# Designing a nanobody against a myelin-associated glycoprotein-like protein

Target, from Pseudocrenilabrinae (possibly a single domain): MSFVTVQSVNIMTGIMLLSLLFIPKPSTACPEYSDLFITAPTEMEALSGSCLQIPCSFSAAGPVKFDIRRAVFGVWIKNHSNVNKFPNNEISNSSGTVNIYPMKITGNLKEKNCTTLFSNLTTTYTNTYYFRIMNWPFRATAACDPLKIKIK

Starting nanobody: QVQLVESGGGLVQAGGSLRLSCAASERTISNYDMGWFRQAPGKEREFVAAIWGGVGITDYADSVKGRFTISRDNNKNTISLQMNSLKPEDTAVYYCAAVKSYANSRDIEDFIHWGQGTQVTVSS

A model of the two together, with the target as the first chain:
């Protein structure tokens, strides 16, 4: 039952009269294929004025290989996982060049440990967060693994 | 989209130096993380050096650290690889490569843009 891509051949009727019911693609944040996944709590709560330790590990896959013999940088992204479309959503990285939110990766990224300390919490940090790895030429965001953090 | 053209390869004696250049097409290379791979006959293509867009952080394979230096000239839209203290095992075709800084490996066709390669031969 291989639709050729939902019918670039759009002529069908009959039992297919209805013909190629074209189901709208669901609008989800999680693509069918992802090169990066994290294991971390899906939701966390913390008090304003405190710190939050985020246990985190990741796995990388896909045709472009993750390789610990090359530099590995971690990136935290707020709100929406598509950093190409929303580059201002990058709020912290392990190189230190972006430090808008006080999220410091304390884990060893070459051991696939993304454990992070989120310090000096305020209620304005309540958001959804996504993790990204940069290991040239490999790069990917773990769009299937949002972390929701509520600061009370 | 981005086209990459390497130059500067050639024949050199062991202990010598070469400088490779990679010219990029009309796009601003500061939006790309760029680098060099090499492939010796009968071997897989291997990482040599990289320079990250925007921030300019560099990274090197262990086998070339201290001997090779990658640099970027945004005005000329080029990256370069200065290769000093060359050894016969550095003999390979050297490829320039570019990846858009914010792209994901899976999100675009033709994710890695490759040059055609330039031959470096180090004679003993």
């Amino acid at each position: 039952m291989s639709f050729v891509t939902v019918q670039s051949v759009n002529i069908m009727t009959g039992i297919m009269l209805l013909s190629l019911l074209f189901i709208p693609k669901p609008s989800t944040a999680c693509p069918e294929y992802s090169d990066l996944f994290i294991t971390a709590p899906t939701e966390m709560e913390a008090l304003s004025g405190s710190c939050l330790q985020i246990p985190c590990s990741f796995s990388a896959a896909g045709p472009v290989k993750f390789d610990i013999r090359r530099a590995v940088f971690g990136v935290w992204i707020k709100n929406h996982s598509n950093v190409n479309k929303f580059p201002n959503n990058e709020i912290s990285n392990s190189s230190g060049t972006v430090n808008i939110y006080p999220m410091k990766i304390t884990g060893n990224l070459k051991e696939k440990n993304c454990t992070t300390l989120f310090s000096n919490l305020t209620t304005t940090y309540t958001n959804t967060y996504y993790f990204r790895i940069m290991n040239w030429p490999f790069r990917a965001t773990a769009a299937c693994d949002p972390l929701k953090i509520k600061i009370k | 989209q981005v086209q990459l053209v390497e130059s500067g390869g050639g024949l050199v004696q062991a202990g010598g130096s070469l400088r490779l250049s990679c010219a990029a097409s009309e796009r601003t290379i500061s939006n790309y993380d760029m680098g060099w791979f090499r492939q010796a006959p009968g071997k897989e293509r291997e990482f040599v050096a990289a320079i990250w867009g925007g921030v300019g952080i560099t990274d090197y394979a262990d086998s070339v650290k201290g001997r090779f230096t990658i640099s970027r000239d945004n005005n000329k839209n080029t990256i370069s690889l200065q290769m000093n203290s060359l050894k016969p095992e550095d003999t390979a075709v050297y490829y320039c490569a570019a990846v858009k800084s914010y792209a994901n490996s899976r999100d675009i066709e033709d994710f890695i843009h490759w040059g055609q390669g330039t031959q470096v031969t180090v004679s003993s």

The site centers on target strand residues F73, R132, M134 and R139, with loop residues W136 and P137, flanked by loops carrying D35, V64 and N84. The nanobody meets it with all three CDR loops and framework residues F37 and F47.

Numbering is sequential along each chain, and every mutation is in the binder. All structures and binding outcomes here are model predictions, so experiments might show something different.

## Round 1: W52F

W52F makes binding much less likely, by the model. In CDR2, tryptophan lies against target F73, M134, N135 and W136, whereas phenylalanine reaches only F73 and W136. The smaller ring probably covers too little of this largely nonpolar patch.

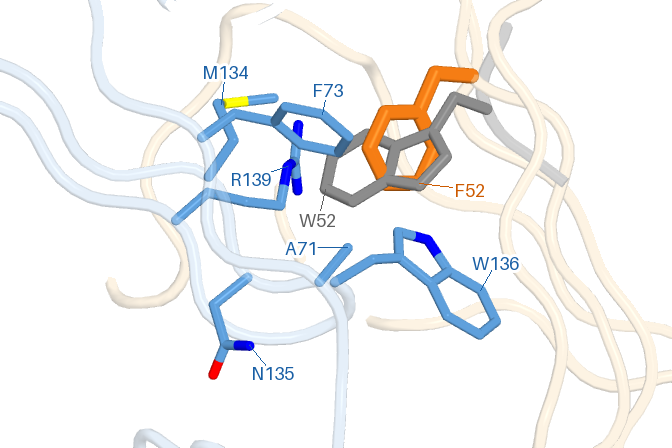
W52F near target F73, M134 and W136, with the old side chain gray, the new one orange and target residues blue. These views use one predicted model apiece and draw its polar contacts as dashes; the description keeps to bonds found in a majority of the models.

## Round 2: D33I+Y102F

With D33I+Y102F, predicted binding is far less likely. In CDR1, I33 adds contact with target M134 but cannot keep aspartate's salt bridge to target R139, which binder D110 now makes. In CDR3, F102 retains tyrosine's packing but lacks the hydroxyl that bonded to target E90. Either change could be responsible.

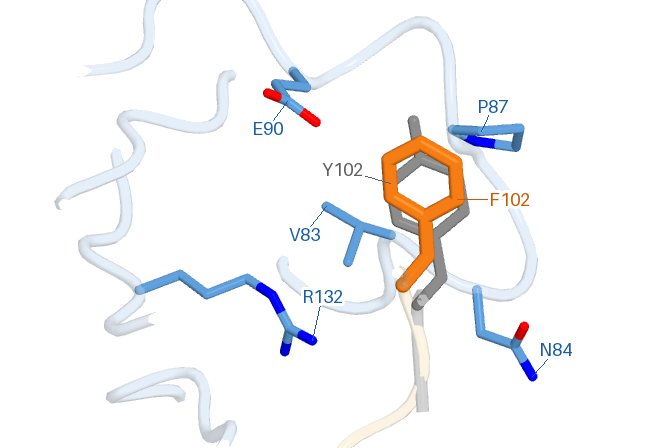
Y102F beside target V83, N84, P87 and E90.

## Round 3: D59A+R106F

The model rates D59A+R106F much less likely to bind. CDR2's D59 loses its hydrogen bond to the target A71 backbone, and alanine touches target F73 instead. In CDR3, F106 trades arginine's salt bridge with target D35 for contact with target P31. The binder shifts, perhaps because two polar anchors go at once.

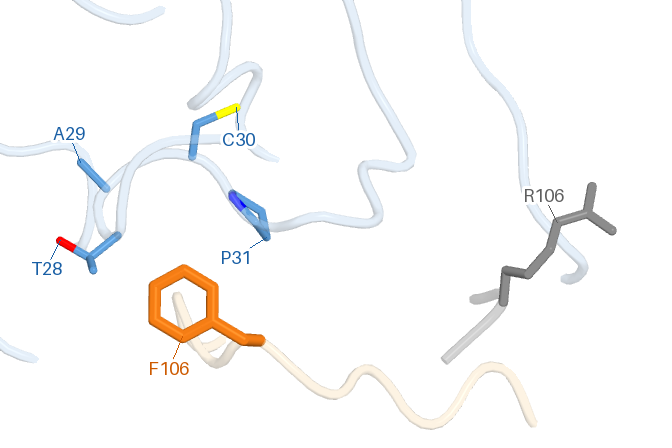
R106F near target C30 and P31, with the old binder overlaid on the new pose.

## Round 4: V55T+K100Y

V55T+K100Y sharply lowers the modelled chance of binding. Previously, CDR2's V55 touched target T97, and CDR3's K100 bonded through its backbone to target R139. The variant cannot be placed reliably, so its contacts offer no explanation.

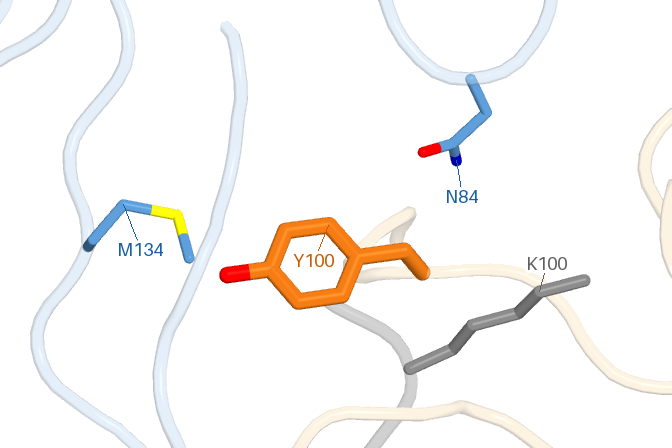
K100Y near target N84 and M134.

## Round 5: S101G+S105T

Binding is predicted to be far less likely with S101G+S105T. Both CDR3 serines made backbone hydrogen bonds to target R139, and S101 also to target R132. No dependable pose emerges. Glycine's flexibility or threonine's branching might disturb the loop's shape.

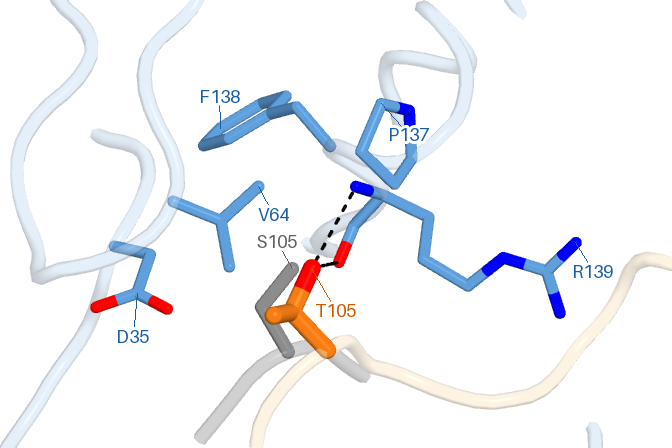
S105T among target D35, V64 and R139.

## Round 6: Y102L+I112L

Y102L+I112L is also much less likely to bind, by the model. L102 keeps side-chain contact with target N84 but loses V83, P87 and E90. At CDR3's end, L112 touches target P137 as isoleucine did. The missing flat ring at 102 is a plausible cause, though untested alone.

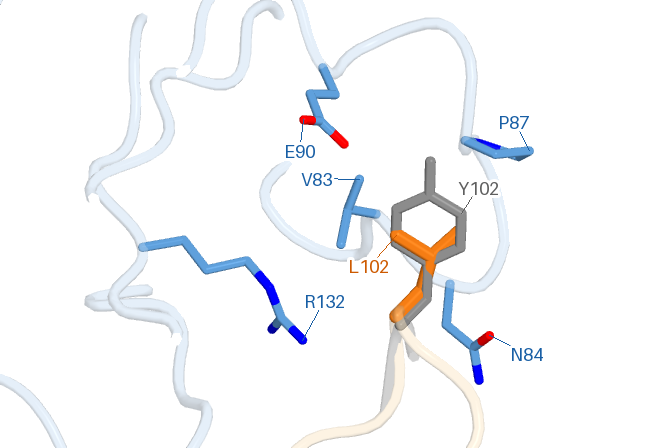
Y102L beside target V83, N84, P87 and E90.

## Round 7: G35S+N104K

For G35S+N104K, the computed prospect of binding drops steeply. CDR1's G35 only grazed target W136, while CDR3's N104 lay against target A140 and hydrogen-bonded to target R132 and the T141 backbone. The new pose is uncertain. Serine may crowd the tryptophan, or lysine may be repelled by the arginine.

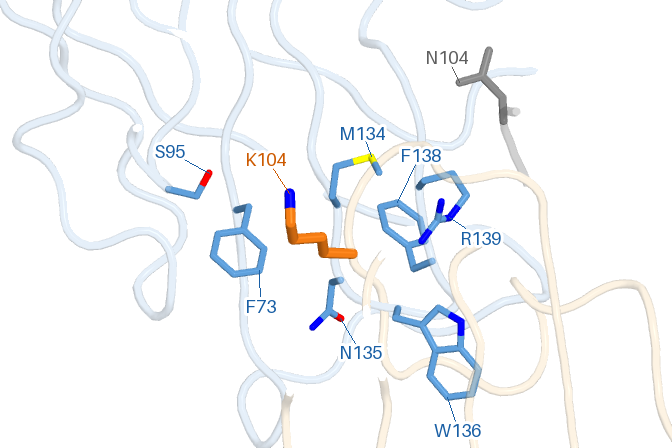
N104K overlaid on the earlier pose, with target M134, W136 and R139.

## Round 8: D59E+I112T

D59E+I112T leaves the nanobody far less likely to bind in the model, with no trustworthy pose. Glutamate may be too long to reproduce D59's bond to target A71, and threonine offers target P137 less nonpolar surface than isoleucine. The starting design is still the current lead.

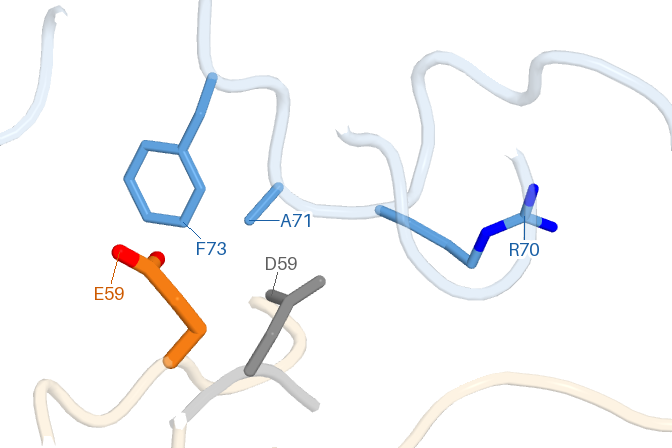
D59E beside target R70, A71 and F73.

## Round 9: R106Y

R106Y is more likely to bind, by the model, and becomes the current lead. Arginine touched target Y33 and formed a salt bridge with target D35, whereas tyrosine spreads across target P31, Y33 and S34. Binder S105 now hydrogen-bonds to target D35, while binder Y102 loses its bond to target E90.

Broader packing apparently outweighs the lost charge pair. Round 3's decline may therefore reflect D59A, or phenylalanine's lack of a hydroxyl.

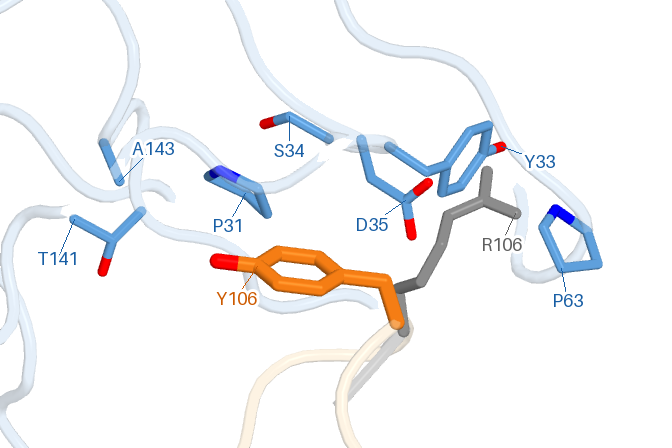
R106Y alongside target P31, Y33, S34 and D35.

## Round 10: V55T+A103G

V55T+A103G raises the predicted likelihood of binding, and both mutations join the current lead. T55 still touches target T97, and CDR3's G103 keeps alanine's backbone bond to target R132. Target R139 loses binder D33 and S101 as partners but gains a backbone bond from binder D110. Binder Y102 regains its bond to target E90.

Glycine may let the loop settle differently, but neither mutation can be credited alone. Threonine's acceptance here casts suspicion on K100Y in round 4.

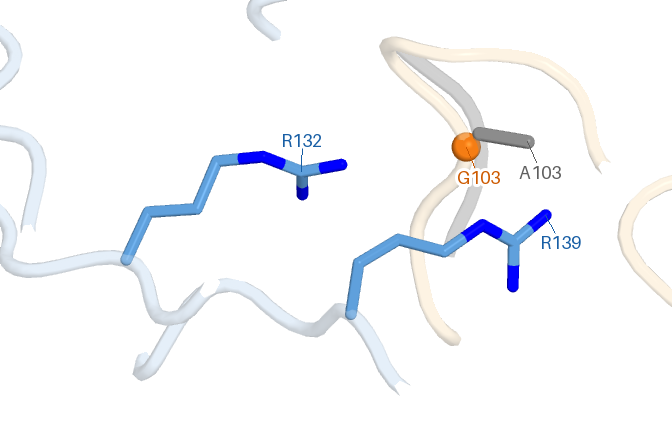
A103G near target R132 and R139.

## Round 11: V99I

The model finds V99I less likely to bind. This CDR3 valine rests on target R139, and isoleucine also reaches target W136. Binder D33 recovers its salt bridge, but binder D33, F37 and D110 lose contacts with target W136, P137 and R139, respectively. The extra carbon seems to unsettle a snug fit.

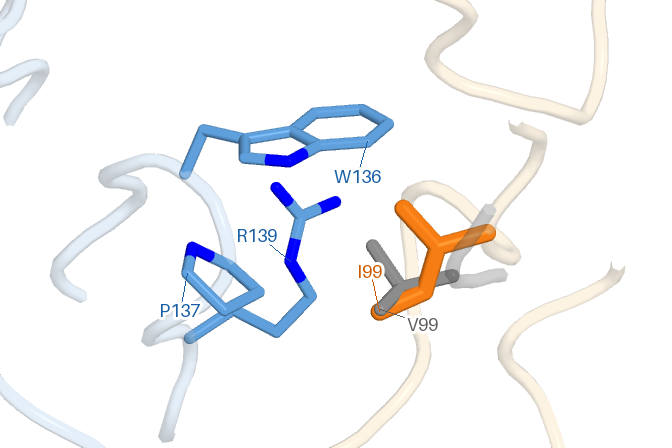
V99I against target W136, P137 and R139.

## Round 12: T55Q+I112N

With T55Q+I112N, modelled binding becomes far less likely and the pose unreliable. T55 touched target T97, and I112 lay against target V64 and P137. As in round 8, a polar residue at 112 may suit these nonpolar neighbors poorly, although glutamine's length could also matter.

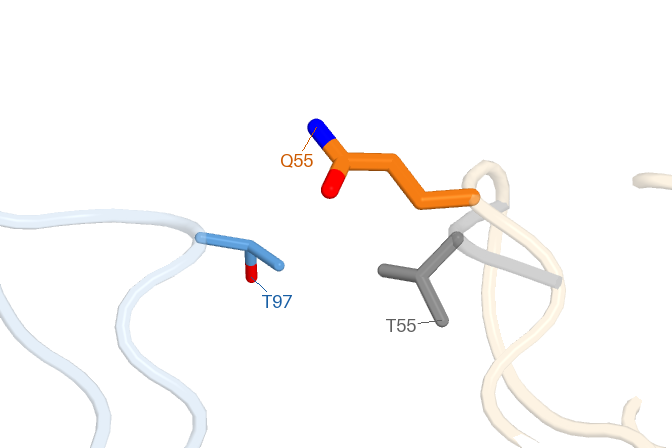
T55Q overlaid on the earlier pose, near target T97.

## Round 13: Y102H

Y102H is about as likely to bind as the current lead, by the model, and is not kept. Histidine preserves packing on target V83, N84 and P87 without bonding to target E90. That bond appears dispensable, which points toward D33I in round 2, though the background differs.

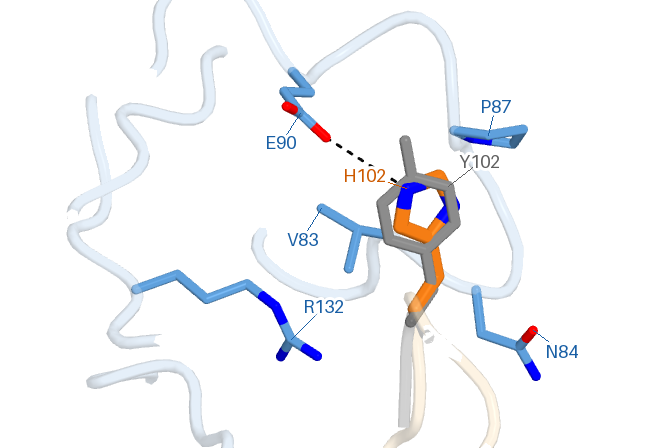
Y102H beside target V83, N84, P87 and E90.

## Round 14: S101W

S101W greatly reduces the predicted chance of binding. Serine's backbone bonded to target R132, and the variant has no convincing placement. Tryptophan may be too bulky for this stretch of CDR3.

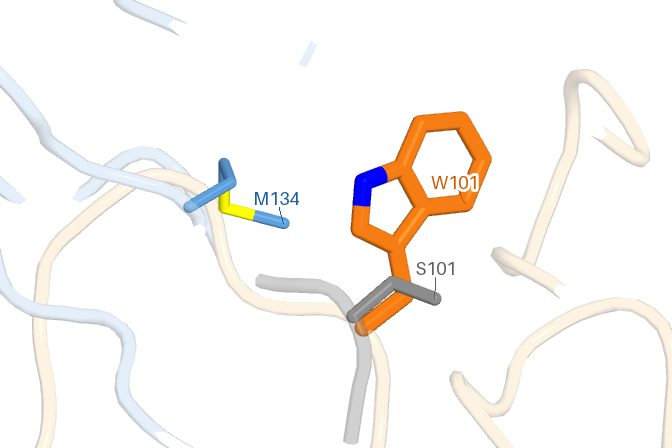
S101W overlaid on the earlier pose, near target M134.

## Round 15: G53S+F111N

G53S+F111N makes binding more likely, by the model, and both enter the current lead. Neither position, in CDR2 and CDR3 respectively, consistently touches the target just before or after the change. Binder I57 gains contact with target F73, while binder D33 stops packing on target W136 and binder Y102 loses target E90. These contacts do not clearly explain the gain.

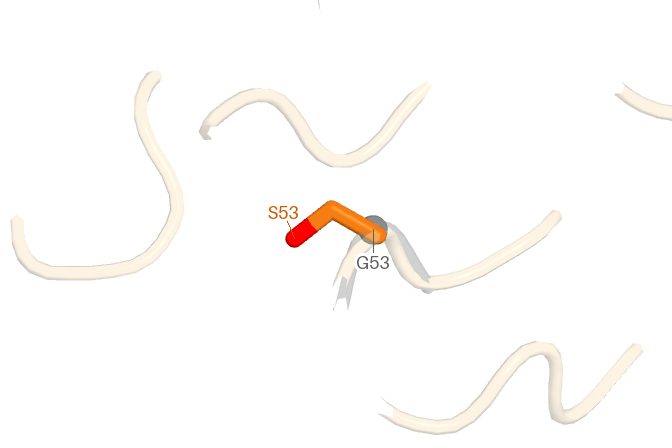
G53S, with no target residue close enough to be drawn.

## Round 16: D33Y+D59R

D33Y+D59R is much less likely to bind, the model predicts, and yields no clear pose. D33 made a backbone bond to target W136, while D59 lay against target R70 and bonded to the target A71 backbone. Tyrosine may crowd the center, or arginine may be repelled by target R70.

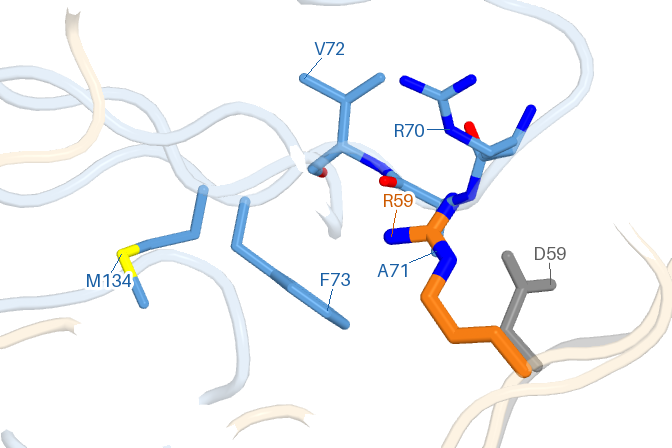
D59R overlaid on the earlier pose, near target R70, A71 and F73.

## The final design

The best design carries G53S+V55T+A103G+R106Y+F111N. By the model, it is far more likely to bind than the start, and its interface is confidently predicted.

Final nanobody: QVQLVESGGGLVQAGGSLRLSCAASERTISNYDMGWFRQAPGKEREFVAAIWSGTGITDYADSVKGRFTISRDNNKNTISLQMNSLKPEDTAVYYCAAVKSYGNSYDIEDNIHWGQGTQVTVSS

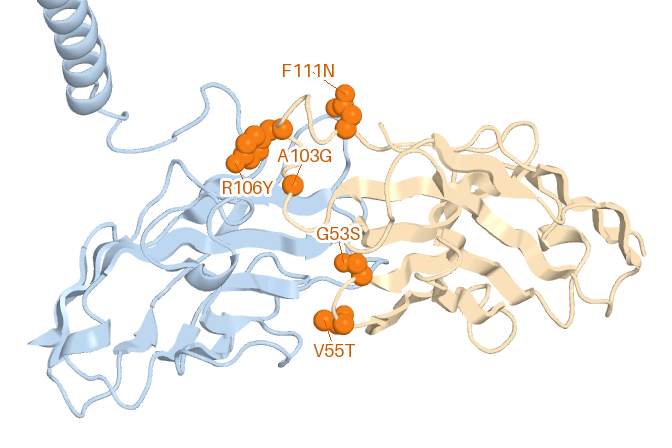
The final complex, with the target pale blue, the binder pale orange and side chains that differ from the start as orange spheres.

## What this target wants

The predictions favor a close nonpolar fit around target W136, formed by binder F37, F47, A50, W52 and A97. They prefer tryptophan to phenylalanine at binder 52, and valine to isoleucine at 99, against target R139.

Binder residues 100 to 105 hold target R132, R139 and T141 largely through backbone hydrogen bonds. The favored loop has small residues at 101, 103 and 105, and asparagine at 104. Rings suit its flanks: tyrosine or histidine at 102, against target V83, N84 and P87, and tyrosine at 106, along the target loop from P31 to D35.

The predictions also support keeping binder D33, D59 and I112, although these only ever changed alongside other mutations. They caution against bulk at 101 and, less certainly, bulk at 100, positive charge at 59 or 104, and polar residues at 112. Salt bridges seem negotiable, since the final design does without both starting ones.